Engineer: The target is a bacterial phosphotyrosine protein phosphatase I domain-containing protein, or possibly one domain of it.

Target sequence: MNKIKILFACAENSFRSQIAEGVAKTFFSDYIDAYSAGSKPSGKIHPNAVKVLKEIGYDASKSNSKGFLDLDVQEFDYLITMGCGDVCPFYPAKEDVNWELPDIKNEPIEEIRELREDIKKRMCELLKKHFKEIIC

Starting minibinder sequence: QEVERNAKLFLRLLRRLGRYAKRLDKAIARHLKSGGSEEVEEEIEEIIELMIQQLEIFIMFFRWWRRRQQ

In silico complex, binder last:
């Protein structure tokens, strides 16, 4: 099985990219080899990211935020930036995509759940381009 | 296959560095006009850190790519 290697990037790697990594590992682990990183890693995943991932069965409580130089993959199939604009360096990838996602880590949890579901939908649509058996 | 794809990838890395260099130029100009402020100094440092990070990613990838060429 040839999984697609995807790097999800945001500035701190504490919220948006961690949610994306967790969603990929939970629902799409047969198709995605998922990674995440940030240009200014905070060292800690945000509590609300842990919470919305736990709701889908993913335990992120011991996950750490990471920098781009902590990665052990030199080239990805996709670099997906998540609204970090100029604060995310380019990392080698075959394709780069910008999902301009809001930084809502301190908003009501219902909005964060909606973001998680939007990320899942976007991930499914991306995978349809590569795997014909995938239905969203 | 892939010499052309790798060249395009190197150009994308270079273009990102160029954007950081332009941001740094503007931040330094603001620093000179304002007589300096801690906020502008922090911005300059952050841009430099991004440039360093971009260069480290570039050399890491370039070394890896060269080893694959034998």
């Amino acid at each position: 099985m040839n999984k697609i290697k995807i790097l999800f990037a945001c500035a701190e790697n504490s919220f948006r990219s961690q949610i994306a990594e967790g969603v990929a590992k939970t629902f799409f682990s047969d198709y995605i080899d998922a990674y995440s990183a940030g240009s200014k890693p905070s060292g800690k995943i945000h509590p609300n990211a842990v919470k919305v991932l736990k709701e889908i069965g993913y335990d992120a409580s011991k996950s750490n935020s990471k920098g781009f130089l902590d990665l052990d993959v030199q080239e990805f199939d996709y670099l997906i930036t998540m609204g970090c604009g100029d604060v995310c360096p380019f990392y080698p990838a075959k394709e780069d995509v910008n999902w301009e996602l809001p930084d809502i880590k301190n908003e009501p949890i219902e909005e964060i759940r909606e973001l998680r579901e939007d990320i899942k939908k976007r991930m499914c649509e991306l995978l349809k381009k590569h795997f014909k058996e995938i239905i969203c | 296959q892939e010499v052309e794809r790798n060249a395009k990838l190197f150009l994308r890395l270079l273009r990102r560095l160029g954007r950081y260099a332009k941001r740094l130029d503007k931040a330094i100009a603001r620093h000179l006009k304002s007589g300096g402020s801690e906020e502008v100094e922090e911005e300059i440092e952050e841009i430099i850190e991004l440039m360093i990070q971009q260069l480290e990613i570039f050399i890491m990838f370039f070394r890896w790519w060269r080893r694959r060429q034998q």

All structures and outcomes here come from computed predictions, not measurements.

What does F61Y, in the binder's second helix, do in the first trial?

Analyst: It is predicted to boost binding and becomes part of the parent sequence. Phe61 lies against the target's Glu75 and Pro92. Tyrosine keeps both contacts and adds a hydrogen bond to Glu75. A ring tipped with a hydroxyl plausibly suits a site where a nonpolar proline neighbours a carboxylate, although contacts elsewhere shift too.

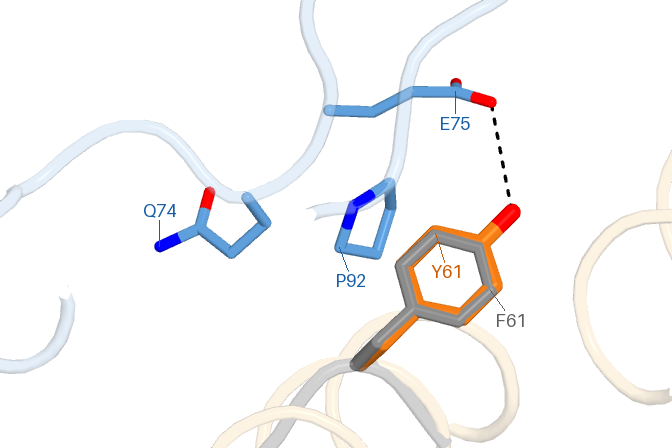
F61Y near the target's Gln74, Glu75 and Pro92, with the old side chain gray, the new one orange and target residues blue. Only one of the repeated predictions is pictured each time, with dashes for its possible hydrogen bonds; a bond that most other predictions lack is treated as absent in the text.

Engineer: What about Y20H, in the first helix?

Analyst: That design ranks lower than the parent sequence. Tyr20 hydrogen-bonds to the backbone of the target's Val87 and Cys88, while histidine only rests against Asp86 in the same loop. The shorter side chain probably cannot reach those backbone groups.

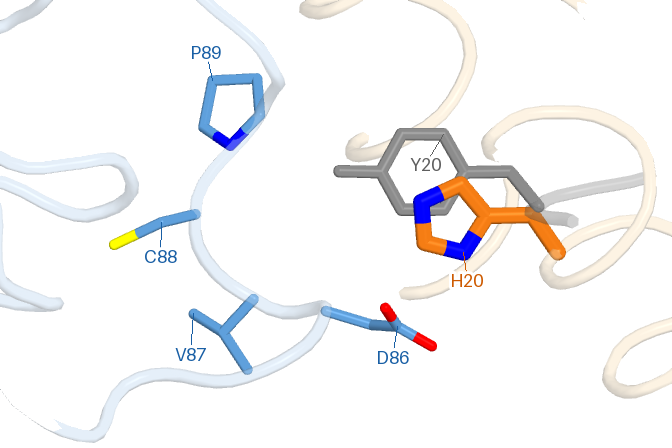
Y20H beside the target's Asp86, Val87, Cys88 and Pro89.

Engineer: How does R12F fare, on the same helix?

Analyst: The modelled interface deteriorates. Arg12 does two jobs, lying against the target's Phe90 and forming a salt bridge with its Asp96. Phenylalanine preserves the Phe90 contact but offers the aspartate no charge, which likely explains the loss.

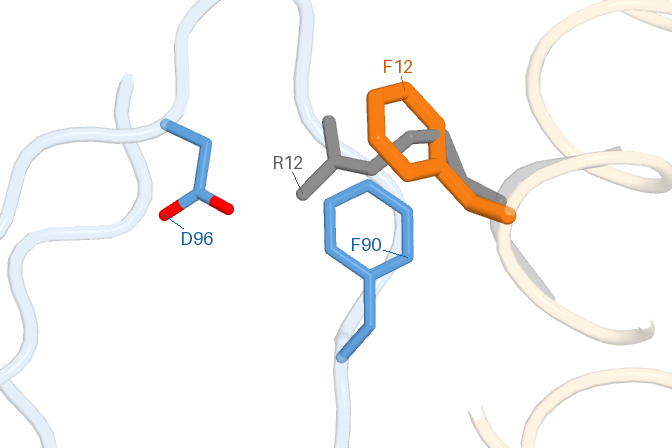
R12F with the target's Phe90 and Asp96.

Engineer: And a polar ring there, with R12H?

Analyst: It also ranks lower. Histidine touches the target's Phe90, but it is shorter than arginine and usually uncharged, and the bridge to Asp96 again disappears. Both changes suggest that covering Phe90 is not enough without a long, positive side chain.

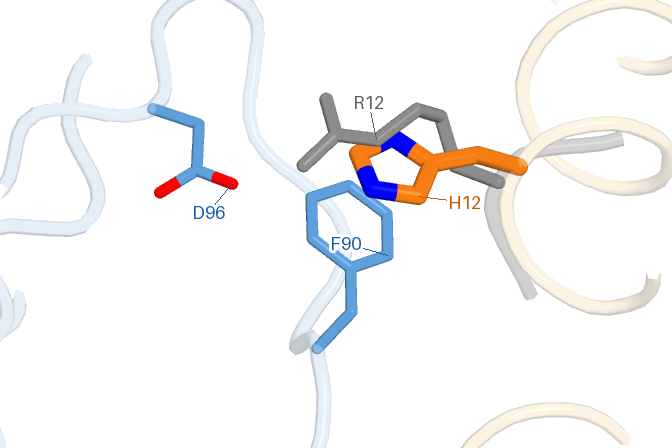
R12H with the target's Phe90 and Asp96.

Engineer: What happens with E46Q, in the second helix?

Analyst: The change is predicted to diminish binding. Glu46 forms a salt bridge with the target's Lys40, whereas glutamine hardly grazes it. The two side chains are nearly the same size, so charge is the likely difference. However, the binder's Arg16 also loses its hold on the target's Asp86, as it does in the Y20H, R12F and R12H designs, so the cost may not be purely local.

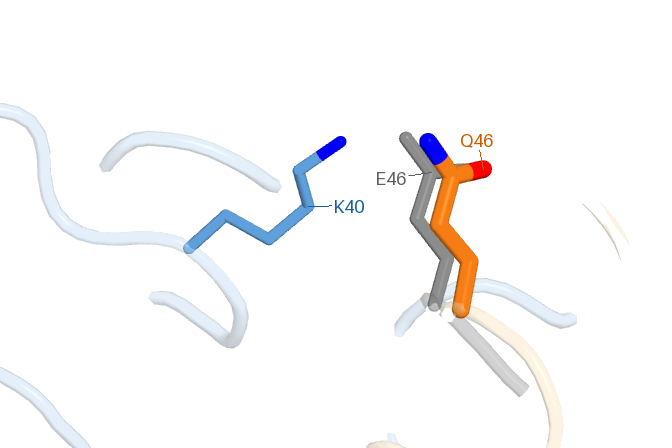
E46Q next to the target's Lys40.

Engineer: Back at position 61, what does Y61E do?

Analyst: The modelled interface deteriorates sharply. Glutamate touches the target's Gln74 and Pro92 but gives up tyrosine's hydrogen bond and packing with Glu75. The binder's Trp64 loses contact with Glu75 as well. Removing the ring and placing a negative charge near another carboxylate probably both contribute.

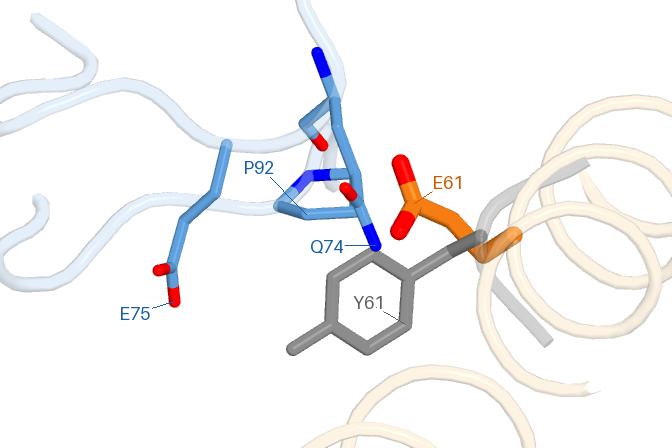
Y61E among the target's Gln74, Glu75 and Pro92.

Engineer: How does L13A turn out, in the first helix?

Analyst: It ranks lower. In the parent sequence, Leu13 rests on the target's Phe90, which alanine scarcely reaches. A lone methyl group probably leaves too much of that hydrophobic ring uncovered.

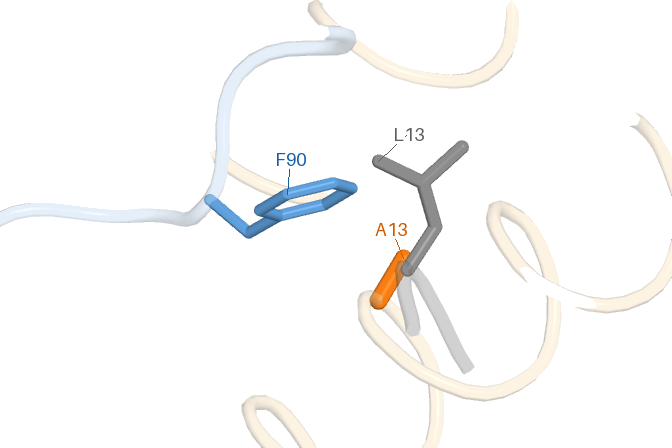
L13A near the target's Phe90.

Engineer: What comes of R19H, further along that helix?

Analyst: The ranking is about level, and the parent sequence stays as it is. Arg19 touches the target's Asp86 and forms a salt bridge with it. Histidine keeps the contact and makes a hydrogen bond instead. That may be an adequate substitute, or this position may simply contribute little.

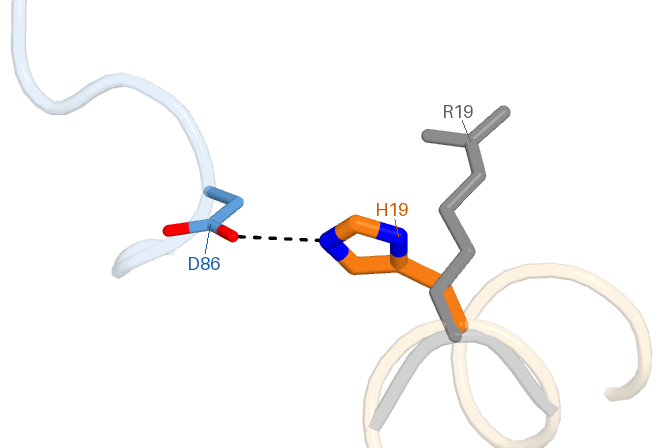
R19H beside the target's Asp86.

Engineer: And Q53A, in the second helix?

Analyst: Predicted binding diminishes. Gln53 hydrogen-bonds to the backbone of the target's Ser39 and sits against both Ser39 and Pro89, linking two separate loops. Alanine makes no lasting contact with the target. The position seems to need reach and a polar tip, though this change cannot tell the two apart.

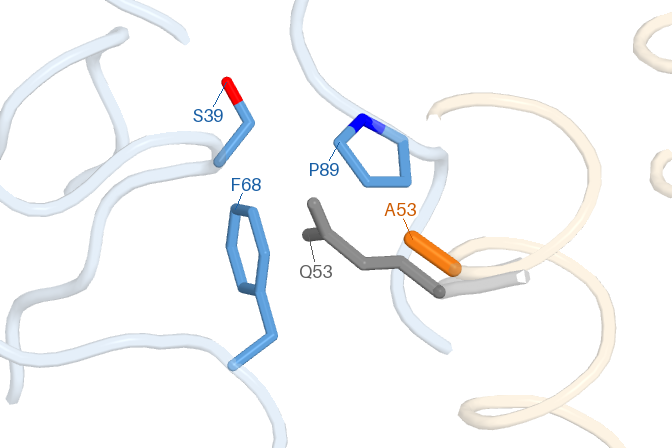
Q53A with the target's Ser39, Phe68 and Pro89.

Engineer: What does L13M do?

Analyst: The modelled interface improves, and Met13 joins Tyr61 in the parent sequence. Where leucine touches only the target's Phe90, methionine reaches Pro92 too, and the binder's Ile57 regains contact with Pro89. Together with L13A, this suggests that a long, flexible, hydrophobic side chain fills the space best. The gain comes even though the binder loses Arg19's salt bridge to Asp86 and Tyr61's hydrogen bond to Glu75, so neither looks essential.

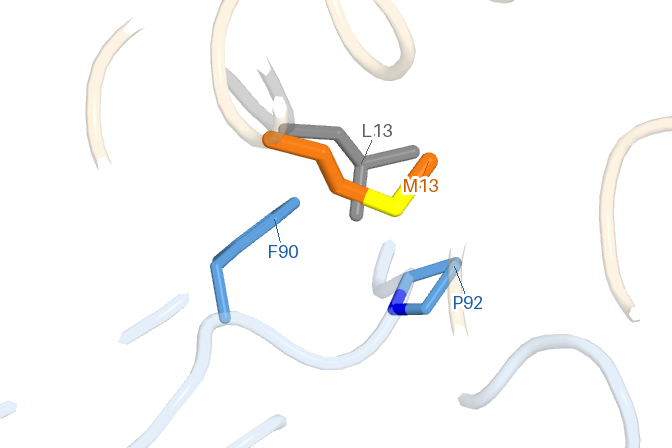
L13M with the target's Phe90 and Pro92.

Engineer: How does H31L, late in the first helix, compare with that parent sequence?

Analyst: It ranks about the same and is not carried forward. Neither histidine nor leucine makes steady contact with the target here. The binder's Arg19 salt bridge and Tyr61 hydrogen bond both reappear without lifting the ranking, another hint that they carry little weight.

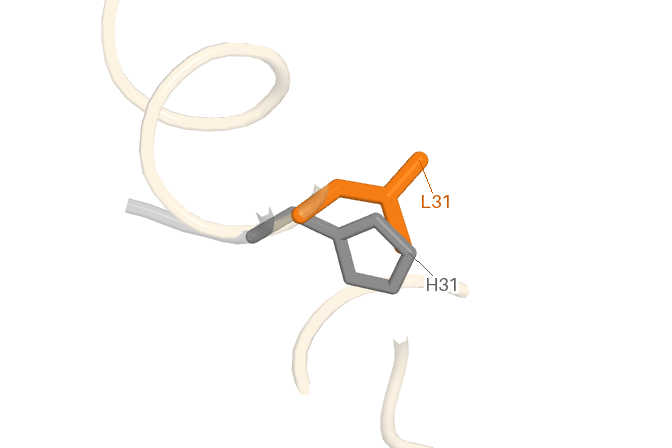
H31L, with no target residue near enough to be shown.

Engineer: What is the outcome of R16H, in the middle of that helix?

Analyst: It is predicted to diminish binding. Arg16 lies against the target's Asp86 and hydrogen-bonds to the backbone of Cys88. Histidine does neither and settles against Phe90, while the binder's Tyr20 loses its hold on Val87. Arginine's length and hydrogen-bond donors appear to help secure this loop.

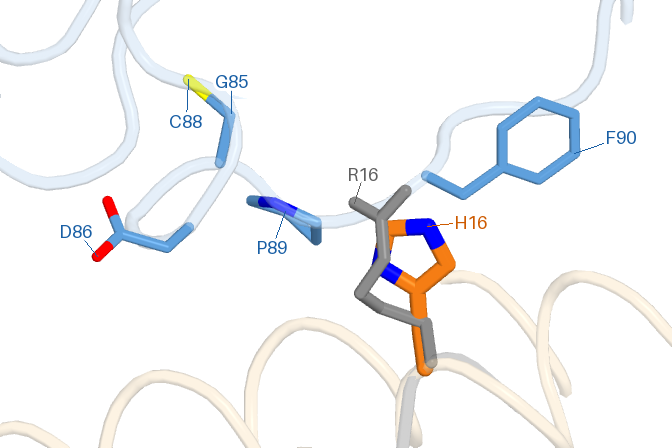
R16H with the target's Gly85, Asp86, Cys88, Pro89 and Phe90.

Engineer: And S34E, toward the end of the first helix?

Analyst: The modelled interface is essentially unchanged. Neither serine nor glutamate engages the target, and no contacts shift elsewhere. The added negative charge presumably sits too far away to matter.

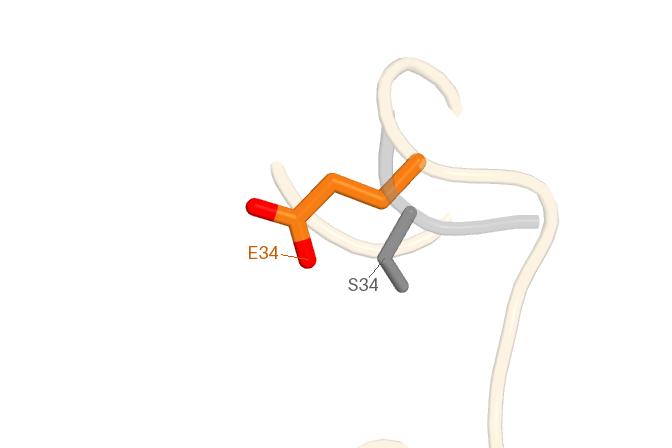
S34E, with no target residue close enough to draw.

Engineer: What about reversing a charge with R19E?

Analyst: The ranking hardly moves. In the current parent sequence, Arg19 no longer has a stable contact with the target, and glutamate makes none either. With both histidine and glutamate tolerated, position 19 looks peripheral.

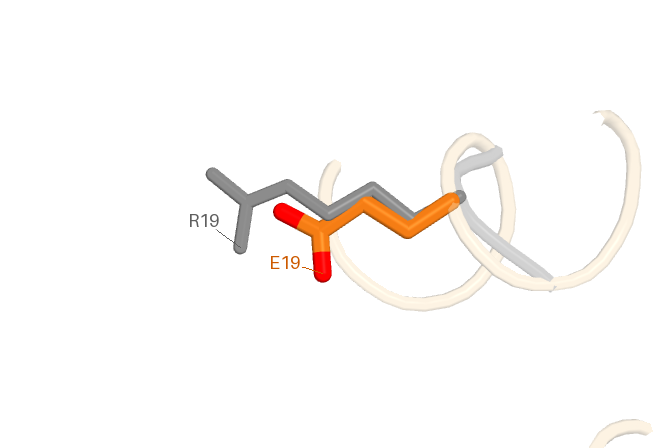
R19E, with no target residue within drawing range.

Engineer: How does R5Q fare, near the binder's N-terminus?

Analyst: Predicted binding stays about where it is. Arg5 forms a salt bridge with the target's Glu75, and glutamine loses it without finding another partner. The binder's Leu9 picks up the target's Pro92, while Ile57 lets go of Pro89. The contacts do not show why this bridge is dispensable when those at binder positions 12 and 46 seem to matter.

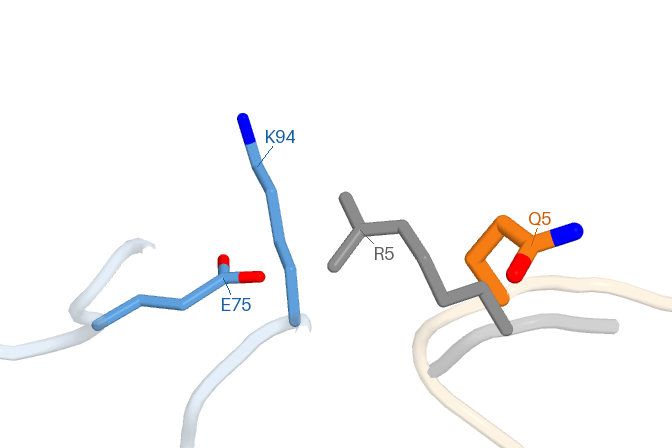
R5Q near the target's Glu75 and Lys94.

Engineer: What happens with Y61T?

Analyst: That design ranks far lower. Tyr61 spans the target's Glu75 and Pro92, but threonine touches only Pro92, and the binder's Met13 loses its own contact with that proline. Threonine is uncharged, so repulsion is not needed for a large drop here. Across phenylalanine, tyrosine, glutamate and threonine, the aromatic ring looks like the main requirement, with tyrosine's hydroxyl a refinement.

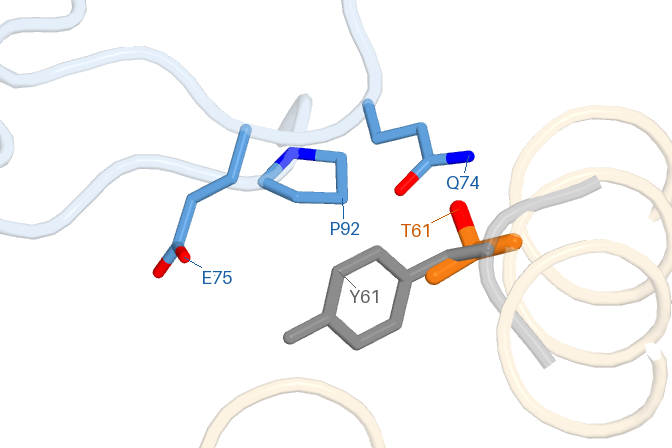
Y61T with the target's Gln74, Glu75 and Pro92.

Engineer: And L9A, early in the first helix?

Analyst: It ranks roughly level with the parent sequence. Leu9 touches the target's Phe90, and alanine only brushes it. The same truncation is costly at position 13, so position 9 is probably the lesser contributor, with the binder's Arg12 and Met13 still covering the ring.

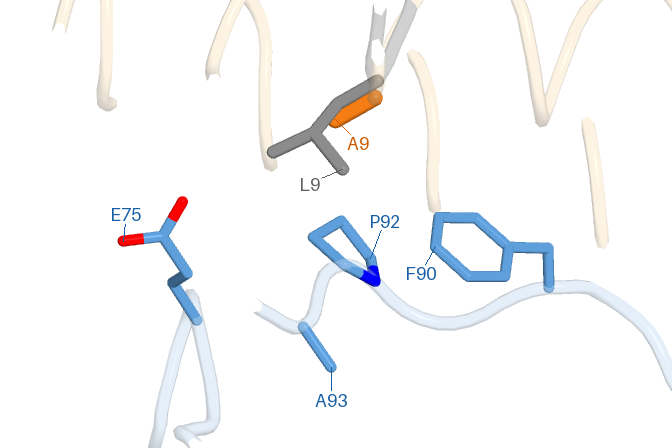
L9A near the target's Glu75, Phe90, Pro92 and Ala93.

Engineer: Which design is best overall?

Analyst: The one carrying F61Y and L13M. It ranks far higher than the starting design, and its interface is predicted with confidence.

Final sequence: QEVERNAKLFLRMLRRLGRYAKRLDKAIARHLKSGGSEEVEEEIEEIIELMIQQLEIFIMYFRWWRRRQQ

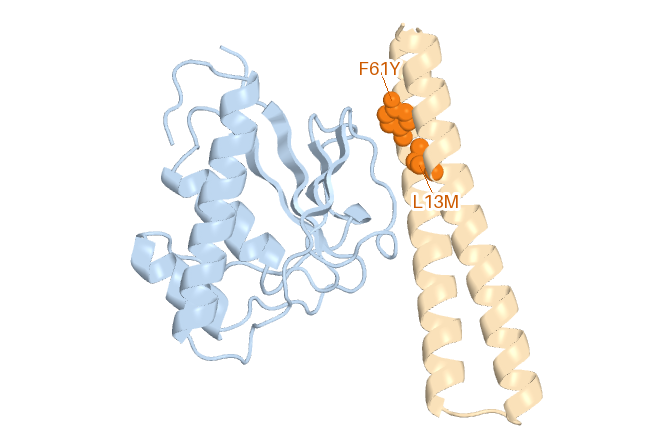
The whole final complex, with the target pale blue, the binder pale orange and the side chains changed by F61Y and L13M as orange spheres.

Engineer: What does this target want from a binder?

Analyst: The predictions favor two helices gripping the target's loop from Asp86 to Pro92, with hydrophobic cover for its rings and polar partners for its backbone. On the binder, that means an aromatic residue at position 61, preferably tyrosine, against Glu75 and Pro92, and a long hydrophobic one at 13, preferably methionine, across Phe90 and Pro92.

They also favor long hydrogen-bonding side chains: binder Arg16 and Tyr20 for the target's backbone at Val87 and Cys88, and binder Gln53 for the backbone of Ser39. Charge seems to count at binder Arg12, facing Asp96, and at binder Glu46, paired with Lys40 in the earlier models, though that bridge is not among the final design's contacts. The binder's Leu50, Gln54, Glu56, Ile57, Met60 and Trp64 complete the modelled interface, but no trial tests them.

Binder positions 5, 9, 19, 31 and 34 tolerate the changes tried. The predictions argue against shortening the side chains at 13, 16, 20 or 53, against removing the charge at 12 or 46, and most strongly against replacing the ring at 61 with a small or acidic residue.